Target, a Streptomyces peptidase M41 domain-containing protein: MSSSLLGYEAARLGMAFHEAGHAVLSMAYGFRVVSSEIDAREPEPGRWDLGGVTMISVRDGNPWAFAAQAAAGTLAEVRYLMAYGLWTPARAAACDADHDRRHAVDVVALAGLPLACGHVPPGGKSWAQVRGMALRKLGHLWREVRTVAHALDEAGTVTGEQIAALTGLAHTPRAGAES

Starting minibinder, 94 residues: KKGYVDFLPEGEDKYEIYAYSDDDDDDPIVKEIDLSKDDGLIELEFPAEYKEEFESRLDYLKSFDFESVSISERKNDDGDDVVVISVLPKKKEE

This is the structural model for those sequences.
Amino acid sequence: MSSSLLGYEAARLGMAFHEAGHAVLSMAYGFRVVSSEIDAREPEPGRWDLGGVTMISVRDGNPWAFAAQAAAGTLAEVRYLMAYGLWTPARAAACDADHDRRHAVDVVALAGLPLACGHVPPGGKSWAQVRGMALRKLGHLWREVRTVAHALDEAGTVTGEQIAALTGLAHTPRAGAES
Amino acid sequence: KKGYVDFLPEGEDKYEIYAYSDDDDDDPIVKEIDLSKDDGLIELEFPAEYKEEFESRLDYLKSFDFESVSISERKNDDGDDVVVISVLPKKKEE
Repeated sequence: MSSSLLGYEAARLGMAFHEAGHAVLSMAYGFRVVSSEIDAREPEPGRWDLGGVTMISVRDGNPWAFAAQAAAGTLAEVRYLMAYGLWTPARAAACDADHDRRHAVDVVALAGLPLACGHVPPGGKSWAQVRGMALRKLGHLWREVRTVAHALDEAGTVTGEQIAALTGLAHTPRAGAES
Repeated sequence: KKGYVDFLPEGEDKYEIYAYSDDDDDDPIVKEIDLSKDDGLIELEFPAEYKEEFESRLDYLKSFDFESVSISERKNDDGDDVVVISVLPKKKEE
């Protein structure tokens, strides 16, 4: 089966929304966003490999805000599918990014906090609650996410400075005298 | 304090319904509809403050593959006003 249930252009834009979700929420939470990038290859006819990365600095950040931005990639991609009339159960399932969830669990655990699936752990949150935090931000920032996604799709990469210019969001500079 | 609702399809038989405010410190309310578990009437209660937002999204809710969707208001067992989202799944065998 193809790794994508969409045509190339729609799948590429979906990945751009995924990375834009990470980038915009990270910036809104006050993390330093270094850059976002997407890459696409077609190693076999009718199949493409789409990848993306959003690089952020997480120094002294709220671990729950980090978890929310990690959830935002898949959620922005699913919202893109819905907004563009592309949603199907199979396409939505293909947006799943378990690696983002696992990374969120690791980051939250380093802060001594539990993040669980299927229930709310004592002293922590469930993944569903984290997704709800991300949905709140995505709803408020959807115009910004869409703008960044289209810029990322067109250029292949955008820097944190470019994202700030496109959205009007505050760009968090390097901490202290580390530059 | 403004309230918001979102509806997120999850795979083939599941829907997540979110209700939340502008306050980043408030945890969102999340409830699930799982069509694989029951084909009887499903009732989901939310604080009554979300009633207007649910009503504004009723046409969107009706666009999903349910037999019926309705919105009502009642008092819960603790005497608090709640809005009730009532979903009747379509029968699996026609």

The site was largely helical. The binder's first strand lay against target Leu75 and Trp87, while its second and third strands and the loop between them covered the helix bearing target Ala128, Arg131, Gly132, Leu135 and Arg136. Every structure and binding effect described here was computed rather than measured. Each design was built on, and compared with, the best so far, called the reference.

## Design 1: E16R

Binder Glu16, in the second strand, formed a salt bridge with target Arg131. The prediction was that E16R would make binding weaker. No reliable pose emerged, probably because an attraction had become a repulsion between arginines. The starting design remained the reference.

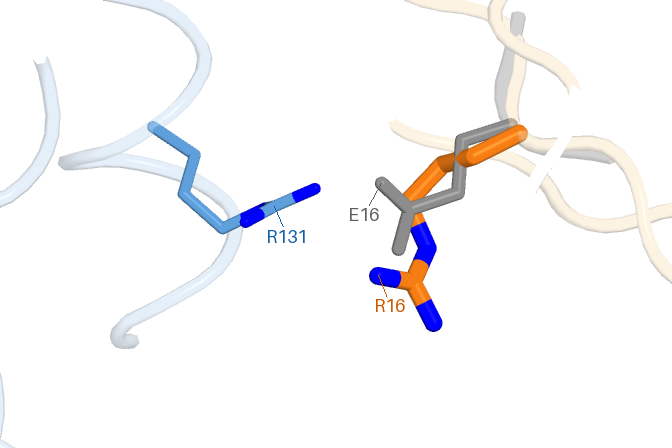
E16R beside target Arg131, with the old side chain gray, the new one orange and target residues blue. Here and below, any dashes link polar atoms that lie close in one sampled model; the discussion ignores those that don't recur across predictions.

## Design 2: D27N

Binder Asp27, in the loop after the second strand, formed a salt bridge with target Lys125. Against the reference, D27N ranked higher for predicted binding and was carried forward.

Asn27 hydrogen-bonded to Lys125, and the pose shifted. Binder Tyr4 now rested on target Arg136, and binder Tyr20 packed against target Gly132 and bonded to its backbone. Binder Ser21 and Asp26 lost hydrogen bonds to Arg136, as did binder Asp22 to target His140. Removing a charge from this very acidic loop may have let it settle differently.

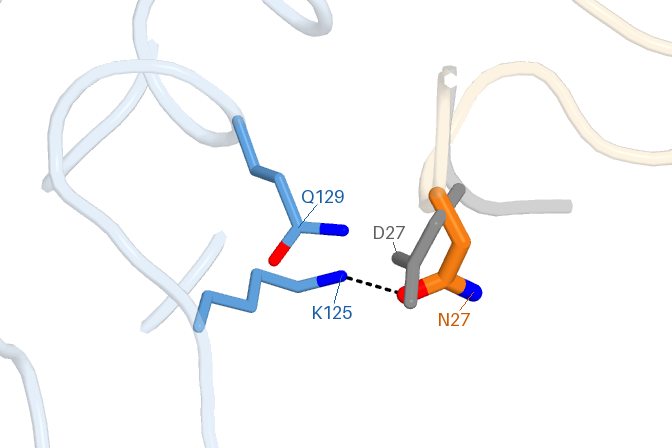
D27N with target Lys125 and Gln129.

## Design 3: D26E

The backbone of binder Asp26 now bonded to target Lys125, and the residue lay against target Met133. D26E was expected to weaken binding greatly and was discarded. The complex could not be modelled with confidence. Since the charge was unchanged, the extra methylene may have been too much for this loop.

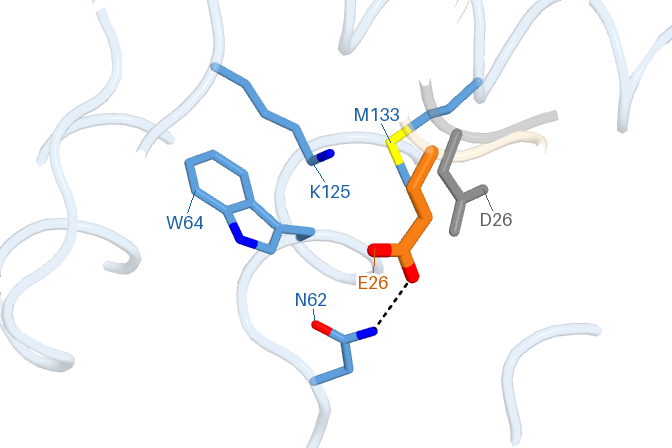
D26E with target Asn62, Trp64, Lys125 and Met133.

## Design 4: E12N/Y20L

Binder Glu12, in a loop, touched target Pro89. Binder Tyr20, in the second strand, covered target Gly132 and Arg136 and bonded to the glycine's backbone. With E12N/Y20L, the binder's modelled hold loosened sharply, and the pair was dropped. No dependable pose remained. Leucine lacks tyrosine's flat ring and hydroxyl, a plausible cause, although E12N may have contributed.

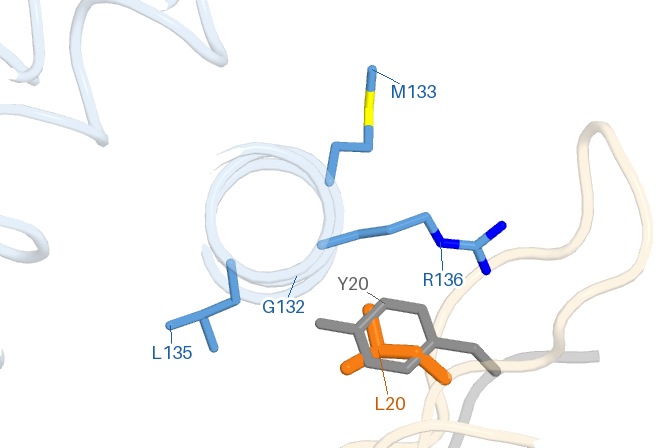
Y20L with target Gly132, Met133, Leu135 and Arg136.

## Design 5: E16R with Asn27

Binder Glu16 still paired with target Arg131 in the reference carrying Asn27. Here E16R was predicted to give a far worse binder and was set aside. Again the pose was uncertain, consistent with charge repulsion in either background.

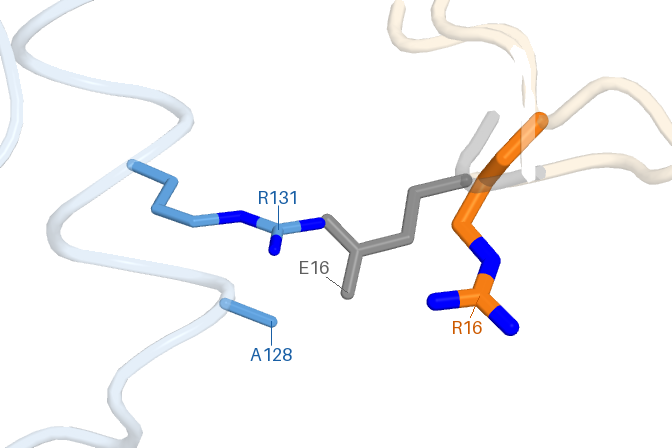
E16R with target Ala128 and Arg131.

## Design 6: E16D

This change shortened binder Glu16, the partner of target Arg131, while keeping its charge. With E16D in place, computed binding was stronger, and this design became the reference.

Asp16 preserved the salt bridge. Binder Tyr18 and Glu32 gained contact with target Ala128, while binder Val30 left target Gln129. The position evidently suited an acid, and the shorter one may have let the sheet sit closer to the helix.

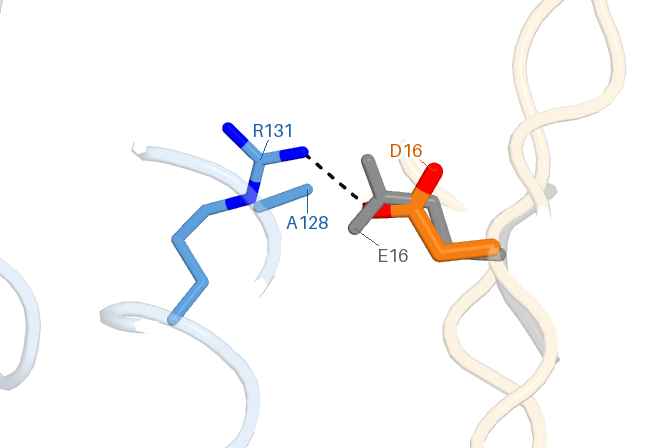
E16D with target Ala128 and Arg131.

## Design 7: D25N/P28K

In the binder's acidic loop, Asp25 formed a salt bridge with target Arg136. Binder Pro28 lay on target Gln129 and Gly132, its backbone bonded to Gln129. D25N/P28K was predicted to make binding much weaker and was not kept. No convincing pose was found. Losing the acid's charge, losing proline's rigidity, or both could have been responsible.

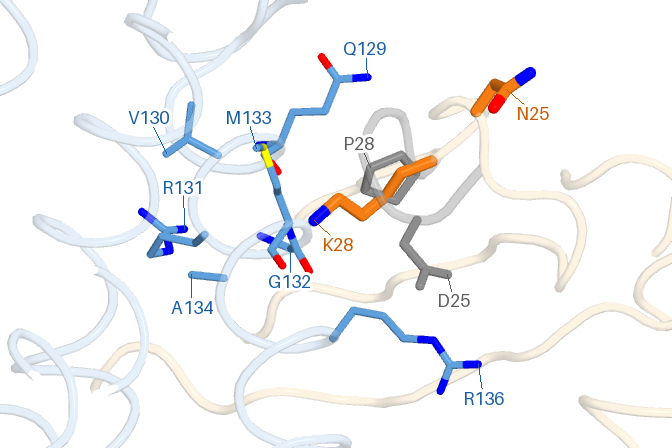
D25N/P28K laid onto the earlier design's pose, with target Gln129 through Ala134 and Arg136.

## Design 8: D6F/E12L

Binder Asp6, in the first strand, touched target Leu135, and binder Glu12 touched target Pro89. D6F/E12L ranked far below the reference in predicted binding and was discarded.

Phe6 reached target Leu75, Val78, Arg79, Met82 and Leu135, whereas Leu12 only grazed target Ala90. The pose shifted, bringing binder Glu10 near the like charge of target Asp96. Despite some new packing along the first strand, binder Tyr4 left target Arg136, binder Pro9 left Met82, and binder Tyr18 lost its bond to target Ala128. The added hydrophobic contact apparently did not repay this displacement.

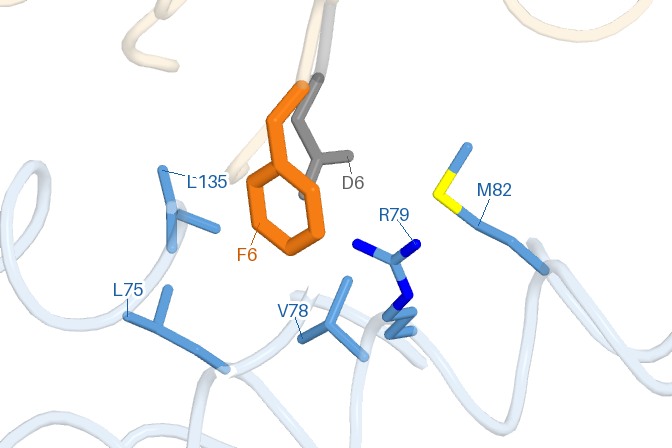
D6F with target Leu75, Val78, Arg79, Met82 and Leu135, the old binder laid onto the new pose.

## Design 9: Y20F/D25K

Binder Tyr20 bonded to the backbone of target Gly132, and binder Asp25 paired with target Arg136. Y20F/D25K was expected to weaken binding markedly, so the reference stood.

Phe20 kept the packing but could not make the hydrogen bond, and Lys25 put a positive charge beside Arg136. Binder Asp22 took up a salt bridge with that arginine, while binder Pro28 lost its bond to target Gln129. Either change could explain the decline.

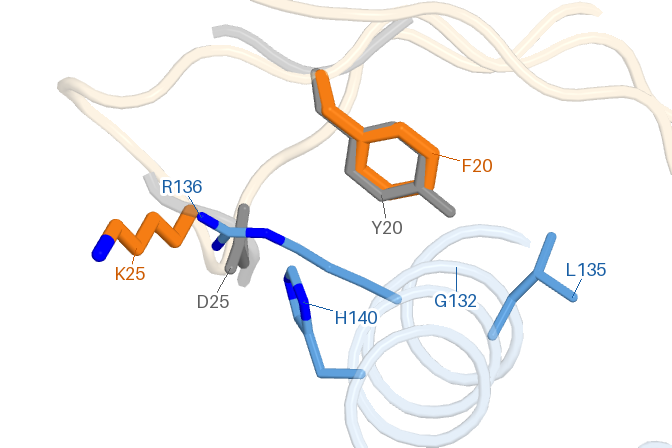
Y20F/D25K with target Gly132, Leu135, Arg136 and His140.

## Design 10: E10L/V30A

Binder Glu10, in the first strand, formed a salt bridge with target Arg131. Binder Val30, in the third, touched target Ala128. With E10L/V30A, the modelled hold tightened, and both changes entered the reference.

Leu10 packed on Arg131 and made a backbone-to-backbone hydrogen bond with target Ala93. Ala30 touched Ala128 and target Gln129. Binder Glu32 gained a salt bridge to Arg131, and binder Tyr18 traded packing on Ala128 for packing on that arginine, while binder Glu12 stopped packing on target Pro89. Arginine's hydrocarbon stem can accept a nonpolar neighbour while other acids meet its charge. That may have helped, as may the smaller residue at 30, but neither change was tested alone.

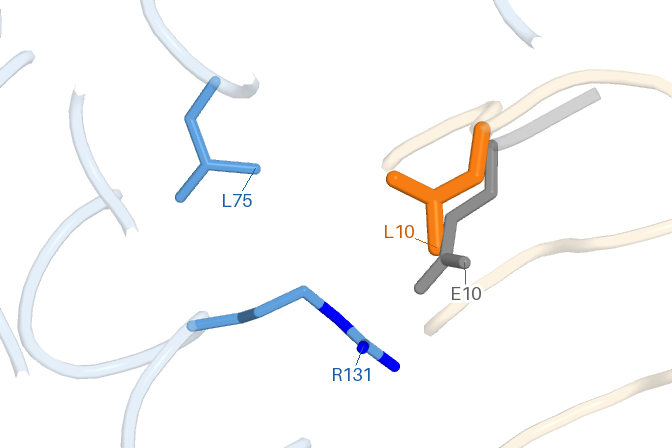
E10L with target Leu75 and Arg131.

## Design 11: D6R/G11I

Binder Asp6 rested on target Leu135. Binder Gly11, ending the first strand, lightly brushed target Trp87, Pro89, Ala92 and Ala93. D6R/G11I was predicted to give a much poorer binder and was dropped. It yielded no trustworthy pose. Isoleucine may have crowded the space around the glycine, though Arg6 could share the blame.

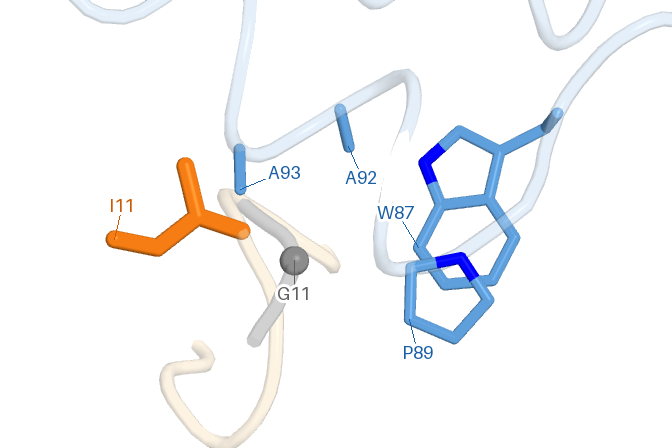
G11I with target Trp87, Pro89, Ala92 and Ala93.

## Design 12: D6Y/G11V

Binder Asp6, on target Leu135, and binder Gly11, near the target's Trp87 loop, were replaced again. With D6Y/G11V in place, computed binding was far weaker, leaving the reference unchanged.

Tyr6 still touched Leu135, and Val11 packed on target Ala92 and Ala93. However, binder Leu8 left target Leu75, and the backbone bonds from binder Pro9 to Trp87 and binder Leu10 to Ala93 disappeared. A branched side chain at 11 may have propped the strand away, although Tyr6's effect could not be separated.

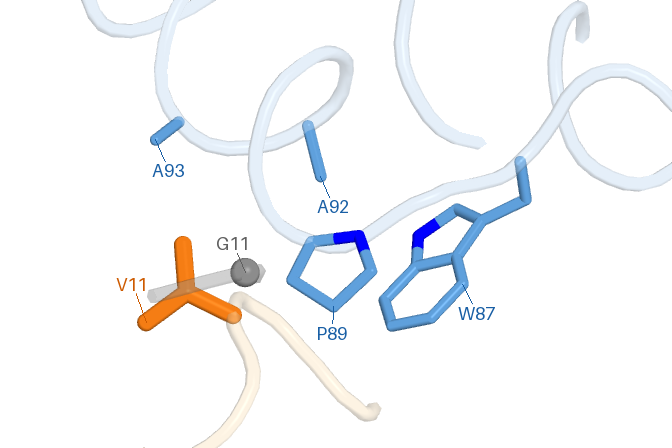
G11V with target Trp87, Pro89, Ala92 and Ala93.

## Design 13: Y18Q/Y20Q

Binder Tyr18, in the second strand, covered target Arg131, Gly132 and Leu135 and bonded to the backbone of target Ala128 and Gly132. Binder Tyr20 covered Gly132 and target Arg136. Y18Q/Y20Q was predicted to make binding far weaker and was not retained.

Gln18 still bonded to Ala128 and Gln20 to Gly132, but much of the packing vanished. Among other rearrangements, binder Asp6 left Leu135 for a salt bridge with target Arg79. Hydrogen bonds alone seemed insufficient, probably because a glycine leaves a flat patch on a helix that rings cover well.

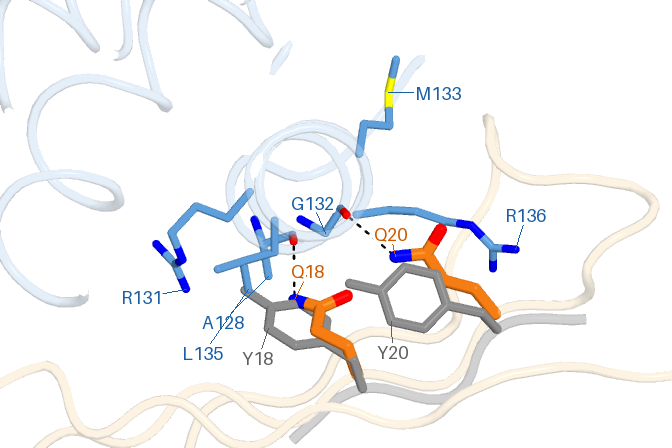
Y18Q/Y20Q with target Ala128, Arg131, Gly132, Met133, Leu135 and Arg136.

## Design 14: E32A/F64V

Binder Glu32, in the third strand, touched target Ala128 and paired with target Arg131. Binder Phe64, in a loop, just reached target Trp87. E32A/F64V ranked below the reference in predicted binding and was set aside.

Ala32 made only glancing contact, and Val64 none that persisted. Binder Leu8 left target Leu75, and binder Leu10 lost its bond to target Ala93. The missing salt bridge probably mattered, but Phe64 may also have supported the first strand.

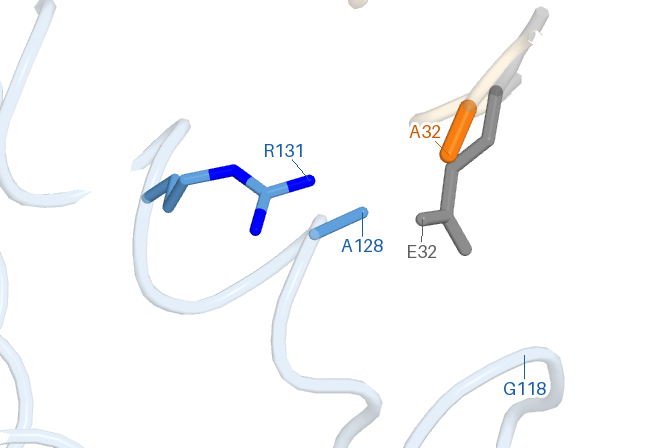
E32A with target Gly118, Ala128 and Arg131.

## Design 15: D6K/Y20R

Binder Asp6 touched target Leu135, and binder Tyr20 spanned target Gly132 and Arg136. D6K/Y20R was expected to weaken binding severely and was discarded.

Lys6 stayed on Leu135, but Arg20 lost Gly132 and faced the like charge of Arg136. Binder Glu12 regained target Pro89, while binder Tyr4, Leu8 and Pro9 lost interactions with target Arg136, Leu75 and Trp87, respectively. Adding positive charge near a basic helix was the likely problem, though the changes were not separated.

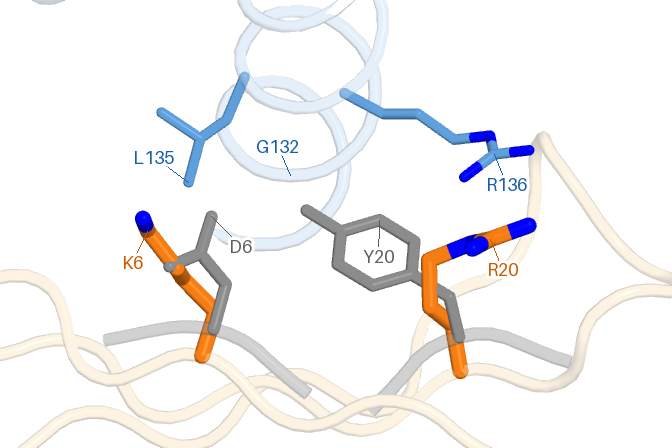
D6K/Y20R with target Gly132, Leu135 and Arg136.

## What the predictions favor

The best design was design 10, carrying E10L/E16D/D27N/V30A. It had a confidently modelled interface and far better predicted binding than the start.

Final sequence: KKGYVDFLPLGEDKYDIYAYSDDDDDNPIAKEIDLSKDDGLIELEFPAEYKEEFESRLDYLKSFDFESVSISERKNDDGDDVVVISVLPKKKEE

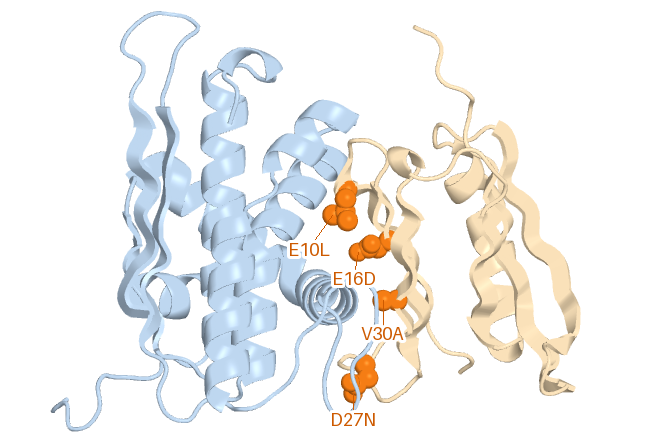
The final complex, with the target pale blue, the binder pale orange and the side chains that differ from the start as orange spheres.

The predictions favor tyrosines at binder positions 18 and 20, covering target Gly132 and bonding to the helix backbone. They favor acids facing the target's arginines: binder Asp16 and Glu32 at Arg131, and binder Asp25 at Arg136. In the binder's loop, they favor short Asp26, neutral Asn27 beside target Lys125, and Pro28. Along its first strand, Leu8 and Pro9 meet target Leu75, Met82 and Trp87, while nonpolar Leu10, favored together with small Ala30, lies on Arg131.

They disfavor positive charge facing either arginine, a longer acid at binder position 26, branched side chains in place of binder Gly11, and aromatic or basic replacements for binder Asp6. The preferences at 16, 26 and 27 rest on single changes, while the others are inferred from paired changes or from contacts alone.